The target was a Tat pathway signal sequence domain protein from an unclassified Neisseria, possibly one domain of the full protein. Its binding site was almost entirely helical, with hydrophobic side chains lying among charged and polar ones.

Target sequence: MKTTVLTTALAALTLAALPAAGAEENANRRACRLGAELFYIINDAAINGQTEQQAMSRAENAVTQKFPGAGQELYHRLRDSGHLAQKFREMKSFDQTADKNIGTADKLRRNKESYAQALQKCAAEN

The binder was a nanobody, with this starting sequence: QVQLVESGGGLVQAEGSLRLSCLVSGDTSGAFAIGWYRQAPGKQREFVARIFLGIIIQYADSVRGRFTISKDNSKKTLYLQMGSLQPEDTAVYYCRLSGFDDYWGQGTQVTVSS

Predicted complex (target, then binder):
Amino acid sequence: MKTTVLTTALAALTLAALPAAGAEENANRRACRLGAELFYIINDAAINGQTEQQAMSRAENAVTQKFPGAGQELYHRLRDSGHLAQKFREMKSFDQTADKNIGTADKLRRNKESYAQALQKCAAEN
Amino acid sequence: QVQLVESGGGLVQAEGSLRLSCLVSGDTSGAFAIGWYRQAPGKQREFVARIFLGIIIQYADSVRGRFTISKDNSKKTLYLQMGSLQPEDTAVYYCRLSGFDDYWGQGTQVTVSS
Repeated sequence: MKTTVLTTALAALTLAALPAAGAEENANRRACRLGAELFYIINDAAINGQTEQQAMSRAENAVTQKFPGAGQELYHRLRDSGHLAQKFREMKSFDQTADKNIGTADKLRRNKESYAQALQKCAAEN
Repeated sequence: QVQLVESGGGLVQAEGSLRLSCLVSGDTSGAFAIGWYRQAPGKQREFVARIFLGIIIQYADSVRGRFTISKDNSKKTLYLQMGSLQPEDTAVYYCRLSGFDDYWGQGTQVTVSS
């Protein structure tokens, strides 16, 4: 009964027993949008030669402004696991090796286009 | 360039289990998600399960609790463990890598007999 409900990723919302601000966006779409946002930010930071600390600060600020509630909780797990920082290091390595023959302006444009496409897919697939 | 090769499909009885594999080759640093989609005959391709940024796991509601997605980075292989299979799970299953570009595998057939 109640244990079946607790097996979902959304059990934290029900366990809080708080009046929701509204579940306007389903959890899958929210996770998709968060992933797209974070990927955009860390790649933009890598292209612009920013430090890991700068990239992580930008990610934190964006999540605070755009992803309150359950989205922020998901971000905290990603941050605290170290996986976001690790992905930044992978993006920085990719930028310096696999993408070395692409100019900075083209990299920035591709990142913006990829972000826009990702958001469109988040809406279409969830 | 990235290539994805699925394997492990086949015929299985209802309530049975099957594990799909997706071997990933090439540089995946430009990707933010990897996952599984499926397409049953006459239906649109639909999301099954995916991993964002190495740790954020999502499942379609129809498979949650029955399917488990996982990844072995040392083998560059994505897995989908499918349990409690039903005839409605019959489809071609595709591995997908999403990022700057989208890459799809060729697909592997899963057939669940009643």

Numbering runs sequentially along each chain and follows no antibody scheme. All structures and binding effects described here come from prediction, and none was measured. Each mutant was compared with the parent sequence, meaning the best design up to that point.

The mutation D to P at position 102, in the binder's CDR3, was predicted to diminish binding. D102 had formed a salt bridge with target K121, whereas the mutant could not be placed on the target with confidence. Proline removes the charge and restricts the backbone, and either could have been responsible. The parent sequence was kept.

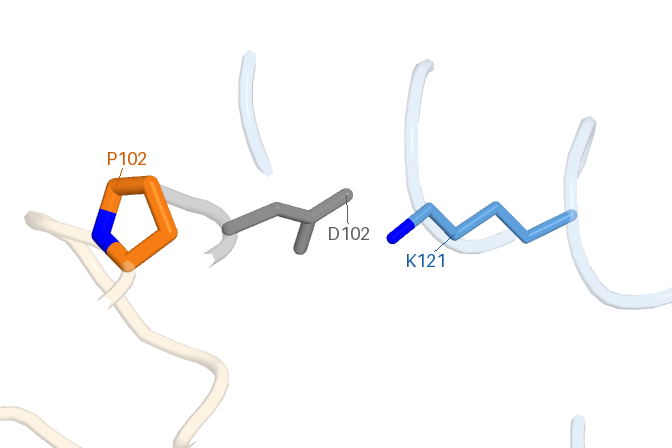
D to P at position 102 near target K121, with the old side chain in gray, the new one in orange and the target in blue. Here and below, any dashes link polar atoms that lie close in one sampled model; a bond that most other predictions lack is treated as absent in the text.

With F to M at position 52, in CDR2, predicted affinity increased. Both side chains lay against target C32, but the surroundings adjusted. Binder F32 gained target A36 and lost A118, binder L53 reached target F39, and binder I56 and Q58 gave up some packing. A slimmer side chain may have settled against the helix more easily than a rigid ring. M52 was carried forward.

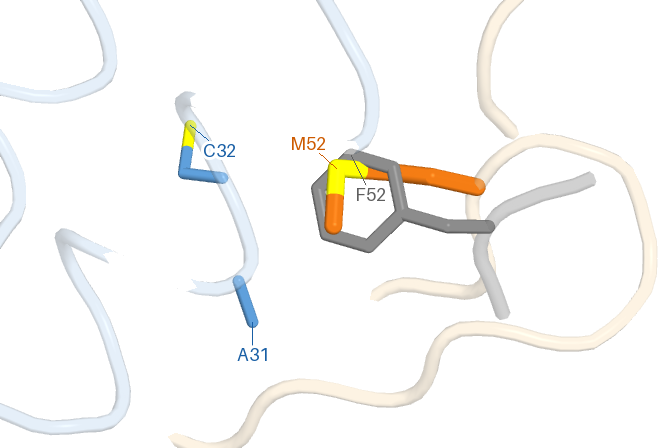
F to M at position 52, with target A31 and C32.

Changing I to L at position 56, also in CDR2, left predicted affinity about the same. Isoleucine had touched target A31, and leucine touched target L34 instead. Trading one hydrophobic contact for another apparently made little difference, and I56 stayed.

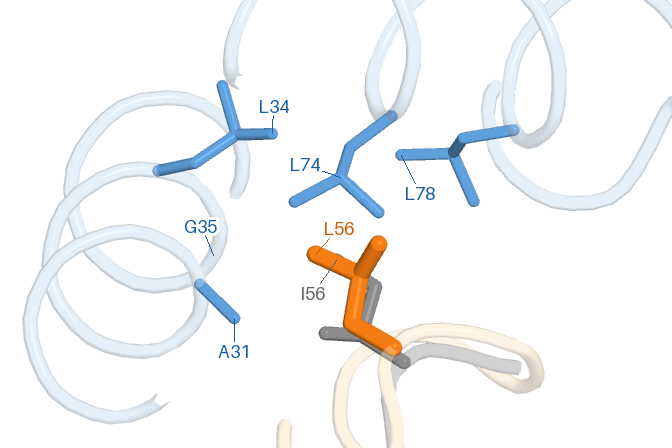
I to L at position 56, with target A31, L34, L74 and L78.

In CDR1, S to A at position 29 gave a better predicted binder. Alanine kept serine's backbone hydrogen bond to target K87 and its contact with target F94, and it also rested against target E90. Next door, binder T28 gained a backbone hydrogen bond to K87. The serine hydroxyl had shown no bond to the target, so removing it may have let the loop sit more snugly. This mutant became the parent sequence.

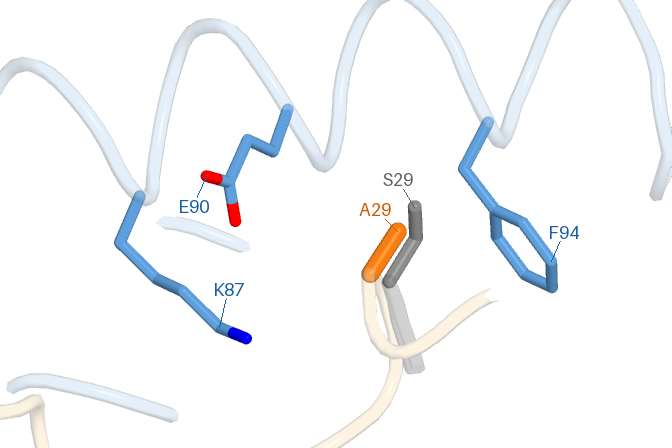
S to A at position 29, with target K87, E90 and F94.

Predicted affinity decreased with F to S at position 100, in CDR3. The ring had nestled among target N43, M91, R110 and N111, while serine only grazed target F39, N43 and S114. Binder A29 also lost its bond to target K87, and binder L53 its contact with target L78. Serine was probably too small to fill the space, loosening the fit of the other loops too. F100 was retained.

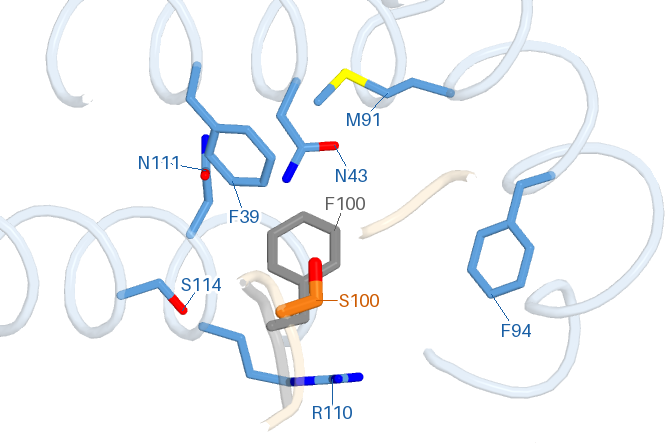
F to S at position 100, with target F39, N43, M91, R110, N111 and S114.

Together, A to I at position 33 (CDR1), Q to N at position 58 (CDR2) and S to G at position 98 (CDR3) were predicted to boost binding. Position 33 had no persistent target contact before or after, and G98 lost serine's faint touch on target K121. Q58 had hydrogen-bonded to target N126 and the backbone of target N28, whereas the shorter N58 bonded to and lay against N28.

Meanwhile binder R50 picked up a hydrogen bond to N126 and a contact with target C32, and binder M52 reached target A31. Binder F47 and L53 lost contact with target E125 and F39, respectively. The gain could not be assigned to any one mutation, and all three entered the parent sequence.

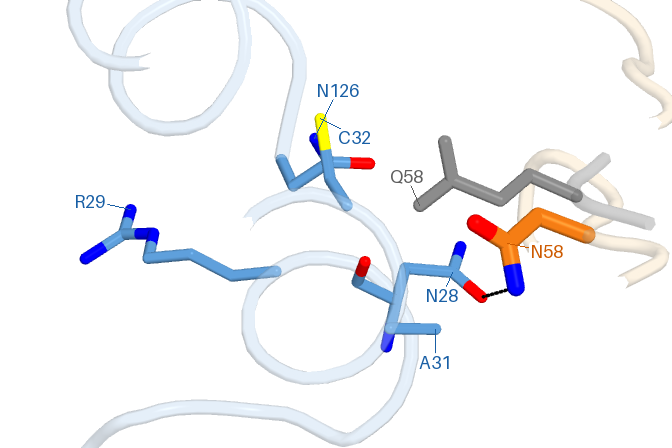
Q to N at position 58, with target N28, A31, C32 and N126.

The mutation A to R at position 29 made no clear difference to predicted affinity. Arginine formed a salt bridge with target D99 and lay along target M91 and F94, but alanine's contacts with target K87 and E90 disappeared and the nanobody shifted. Binder I55 gained packing on target L74 and R77, while binder A31 lost its bond to K87 and binder Y37 came away from target E125. Gains and losses seemed to cancel, and A29 remained.

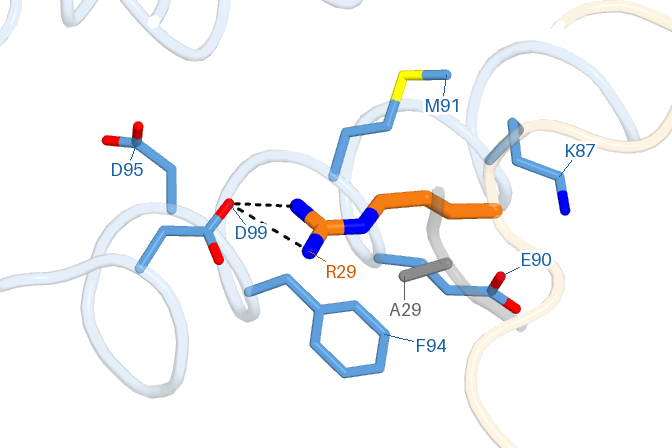
A to R at position 29, with target K87, E90, M91, F94 and D99.

R to D at position 50, in CDR2, made a far poorer predicted binder. Arginine had lain across target C32, paired its charge with target E125 and hydrogen-bonded to target N126. No reliable binding arrangement emerged for the mutant. Aspartate probably lacked the reach for these contacts, and its negative charge would be unwelcome near E125. The mutant was dropped.

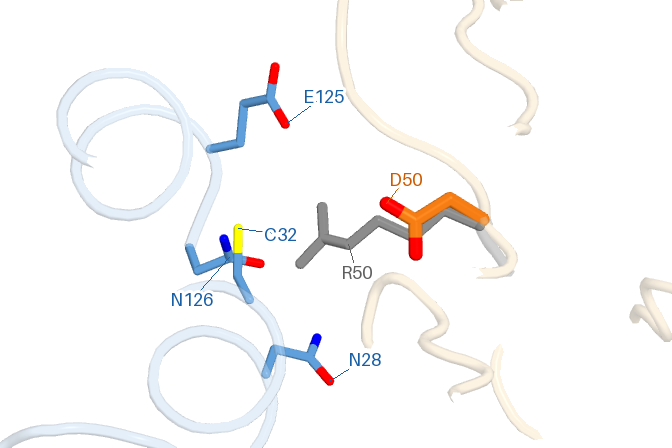
R to D at position 50, overlaid on the parent's pose, with target N28, C32, E125 and N126.

Predicted affinity increased with M to I at position 52. Methionine had touched target A31 and C32, while isoleucine touched only A31, and binder G99 lost a backbone hydrogen bond to target S114. These contacts did not explain the gain. One possibility, consistent with the earlier step from phenylalanine to methionine, was that a more compact hydrophobic side chain fitted better here. I52 joined the parent sequence.

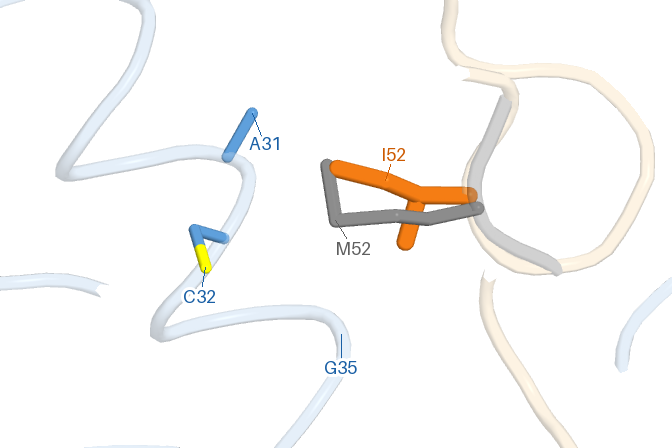
M to I at position 52, with target A31, C32 and G35.

Restoring glutamine, N to Q at position 58, was predicted to diminish binding sharply. Asparagine had simply rested against target N28. Glutamine kept that contact and added hydrogen bonds to N28 and the backbone of target A27. Binder R96 also gained a salt bridge with target E125, and binder F100 a backbone bond to target S114. The contacts offered no explanation, a reminder that added bonds need not make a better design. N58 was kept, its value in this background now shown separately.

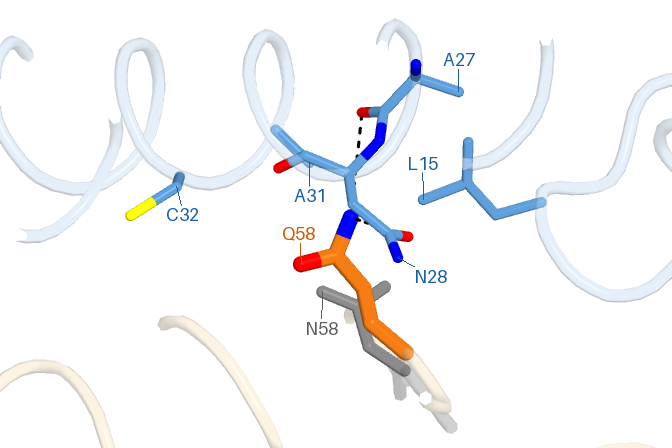
N to Q at position 58, with target A27, N28, A31 and C32.

The mutant with L to Q at position 53, in CDR2, was a poorer predicted binder. Leucine had fitted among target G35, L38, L78 and K87. Glutamine stayed against G35 and L78 and hydrogen-bonded to target H83 and the backbone of G35, but it lost L38 and K87. The new bonds probably did not repay the cost of burying a polar amide in a largely hydrophobic patch, and L53 stayed.

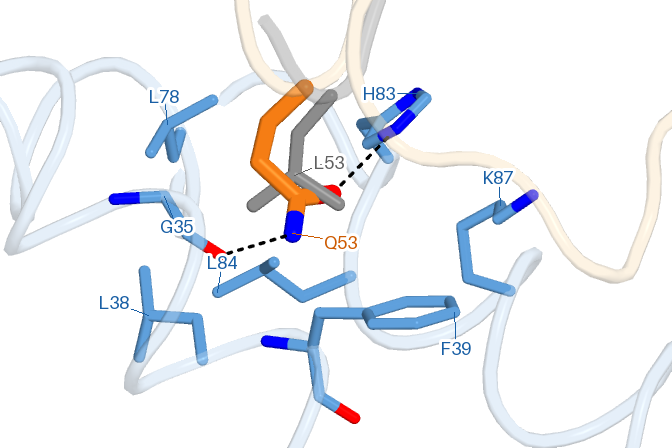
L to Q at position 53, with target G35, L38, L78, H83 and K87.

A large decrease in predicted affinity followed T to P at position 28, in CDR1. The backbone of T28 had hydrogen-bonded to target K87, whereas proline made no lasting target contact. Binder A29 also lost target E90, and binder F100 lost target M91. The salt bridge to target E125 passed from binder R50 to binder R96. Proline may have reshaped CDR1 enough to disturb the wider interface, and it was not adopted.

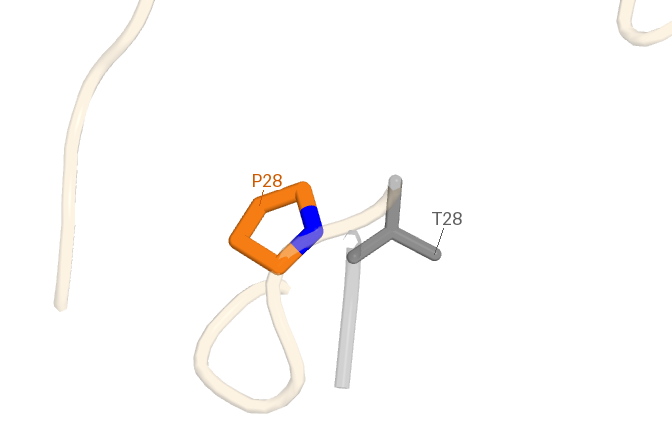
T to P at position 28, with no target residue close enough to be drawn.

Combining D to Y at position 27 (CDR1), Y to S at position 59 (CDR2) and F to Y at position 100 (CDR3) decreased predicted affinity. Y27 kept aspartate's contact with target F94 and added target A98, while S59 preserved the backbone hydrogen bond to target N28. Y100 kept the ring's packing, reached target S114 and hydrogen-bonded to target N43. Nothing in these contacts accounted for the loss or singled out one mutation. The parent sequence was unchanged.

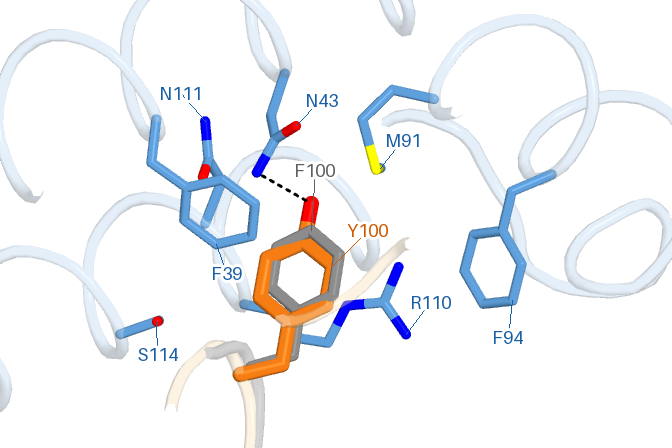
F to Y at position 100, with target F39, N43, M91, R110, N111 and S114.

R to N at position 50 was predicted to diminish binding greatly. Arginine's contacts with target N28, C32, E125 and N126 all vanished, and asparagine made no stable ones of its own. Binder T28 and Y59 also lost their backbone bonds to target K87 and N28, respectively. Binder R96 paired with E125, without making up the loss. Since neutral asparagine fared badly, as aspartate had, charge repulsion could not be the whole story. Arginine's length and positive charge both seemed useful, and R50 was retained.

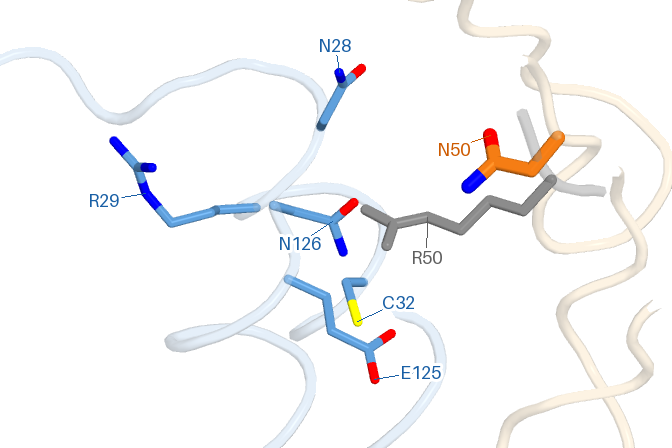
R to N at position 50, with target N28, C32, E125 and N126.

The mutant carrying A to I at position 31 (CDR1), I to V at position 52 (CDR2) and G to L at position 99 (CDR3) was a much poorer predicted binder. In the parent, binder A31 had made a backbone hydrogen bond to target K87, binder I52 had touched target A31, and binder G99 had brushed target F39 and S114. The mutant's placement was too uncertain to read contacts from. Larger side chains at 31 and 99 may have crowded the interface, or valine may have been too short, but these effects could not be separated. None was carried forward.

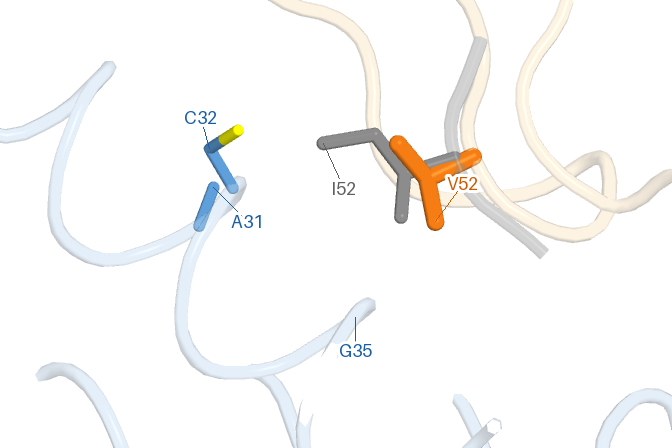
I to V at position 52, overlaid on the parent's pose, with target A31, C32 and G35.

On its own, F to Y at position 100 left predicted affinity essentially unchanged. Tyrosine matched phenylalanine's packing against target F39, N43, M91, R110 and N111, and it added a hydrogen bond to N43. The ring therefore seemed to matter more than the hydroxyl. This also suggested that the earlier triple mutant containing Y100 had suffered from position 27, position 59 or the combination. F100 stayed.

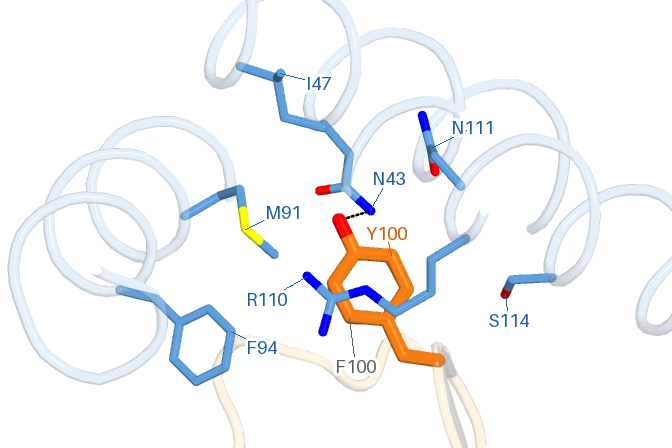
F to Y at position 100, with target N43, M91, R110 and N111.

D to E at position 102 gave an equally good predicted binder, or nearly so. Glutamate preserved the salt bridge with target K121 and also lay against that residue. Either acid could apparently reach the flexible lysine, and the parent sequence kept D102.

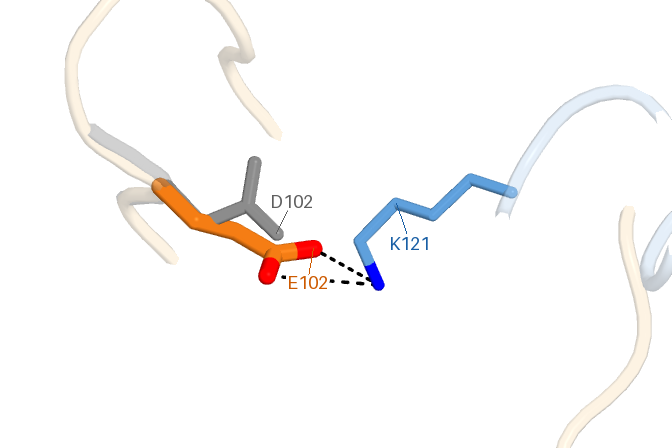
D to E at position 102, with target K121.

The best design overall carried S to A at position 29, A to I at position 33, F to I at position 52, Q to N at position 58 and S to G at position 98. It was a far better predicted binder than the starting nanobody, and its interface was modelled with confidence.

Final sequence: QVQLVESGGGLVQAEGSLRLSCLVSGDTAGAFIIGWYRQAPGKQREFVARIILGIIINYADSVRGRFTISKDNSKKTLYLQMGSLQPEDTAVYYCRLGGFDDYWGQGTQVTVSS

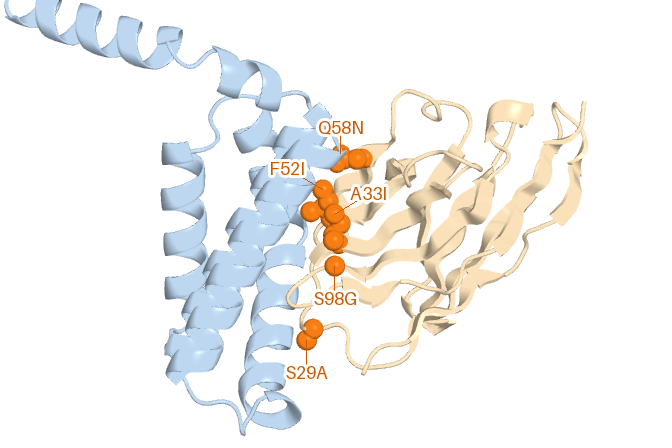
The final complex, with the target in pale blue, the binder in pale orange and the side chains that differ from the start as orange spheres.

For this target, the predictions favored a long, positively charged arginine at binder position 50, reaching target E125 and N126, and an aromatic ring at binder position 100, among target F39, N43, M91, R110 and N111. They favored hydrophobic side chains in CDR2: isoleucine at 52 against target A31, leucine at 53 against target L38 and L78, and isoleucine or leucine at 56. Asparagine was preferred at binder position 58, beside target N28, and either acid served at 102, opposite target K121. In CDR1, the favored design presented the backbone of binder T28, A29 and A31 to target K87, with alanine preferred to serine at 29.

The binder substitutions that the predictions disfavored were proline at 28 or 102, short polar or acidic residues at 50, glutamine at 53 or 58, and serine at 100. New hydrogen bonds or salt bridges alone were a poor guide to predicted affinity.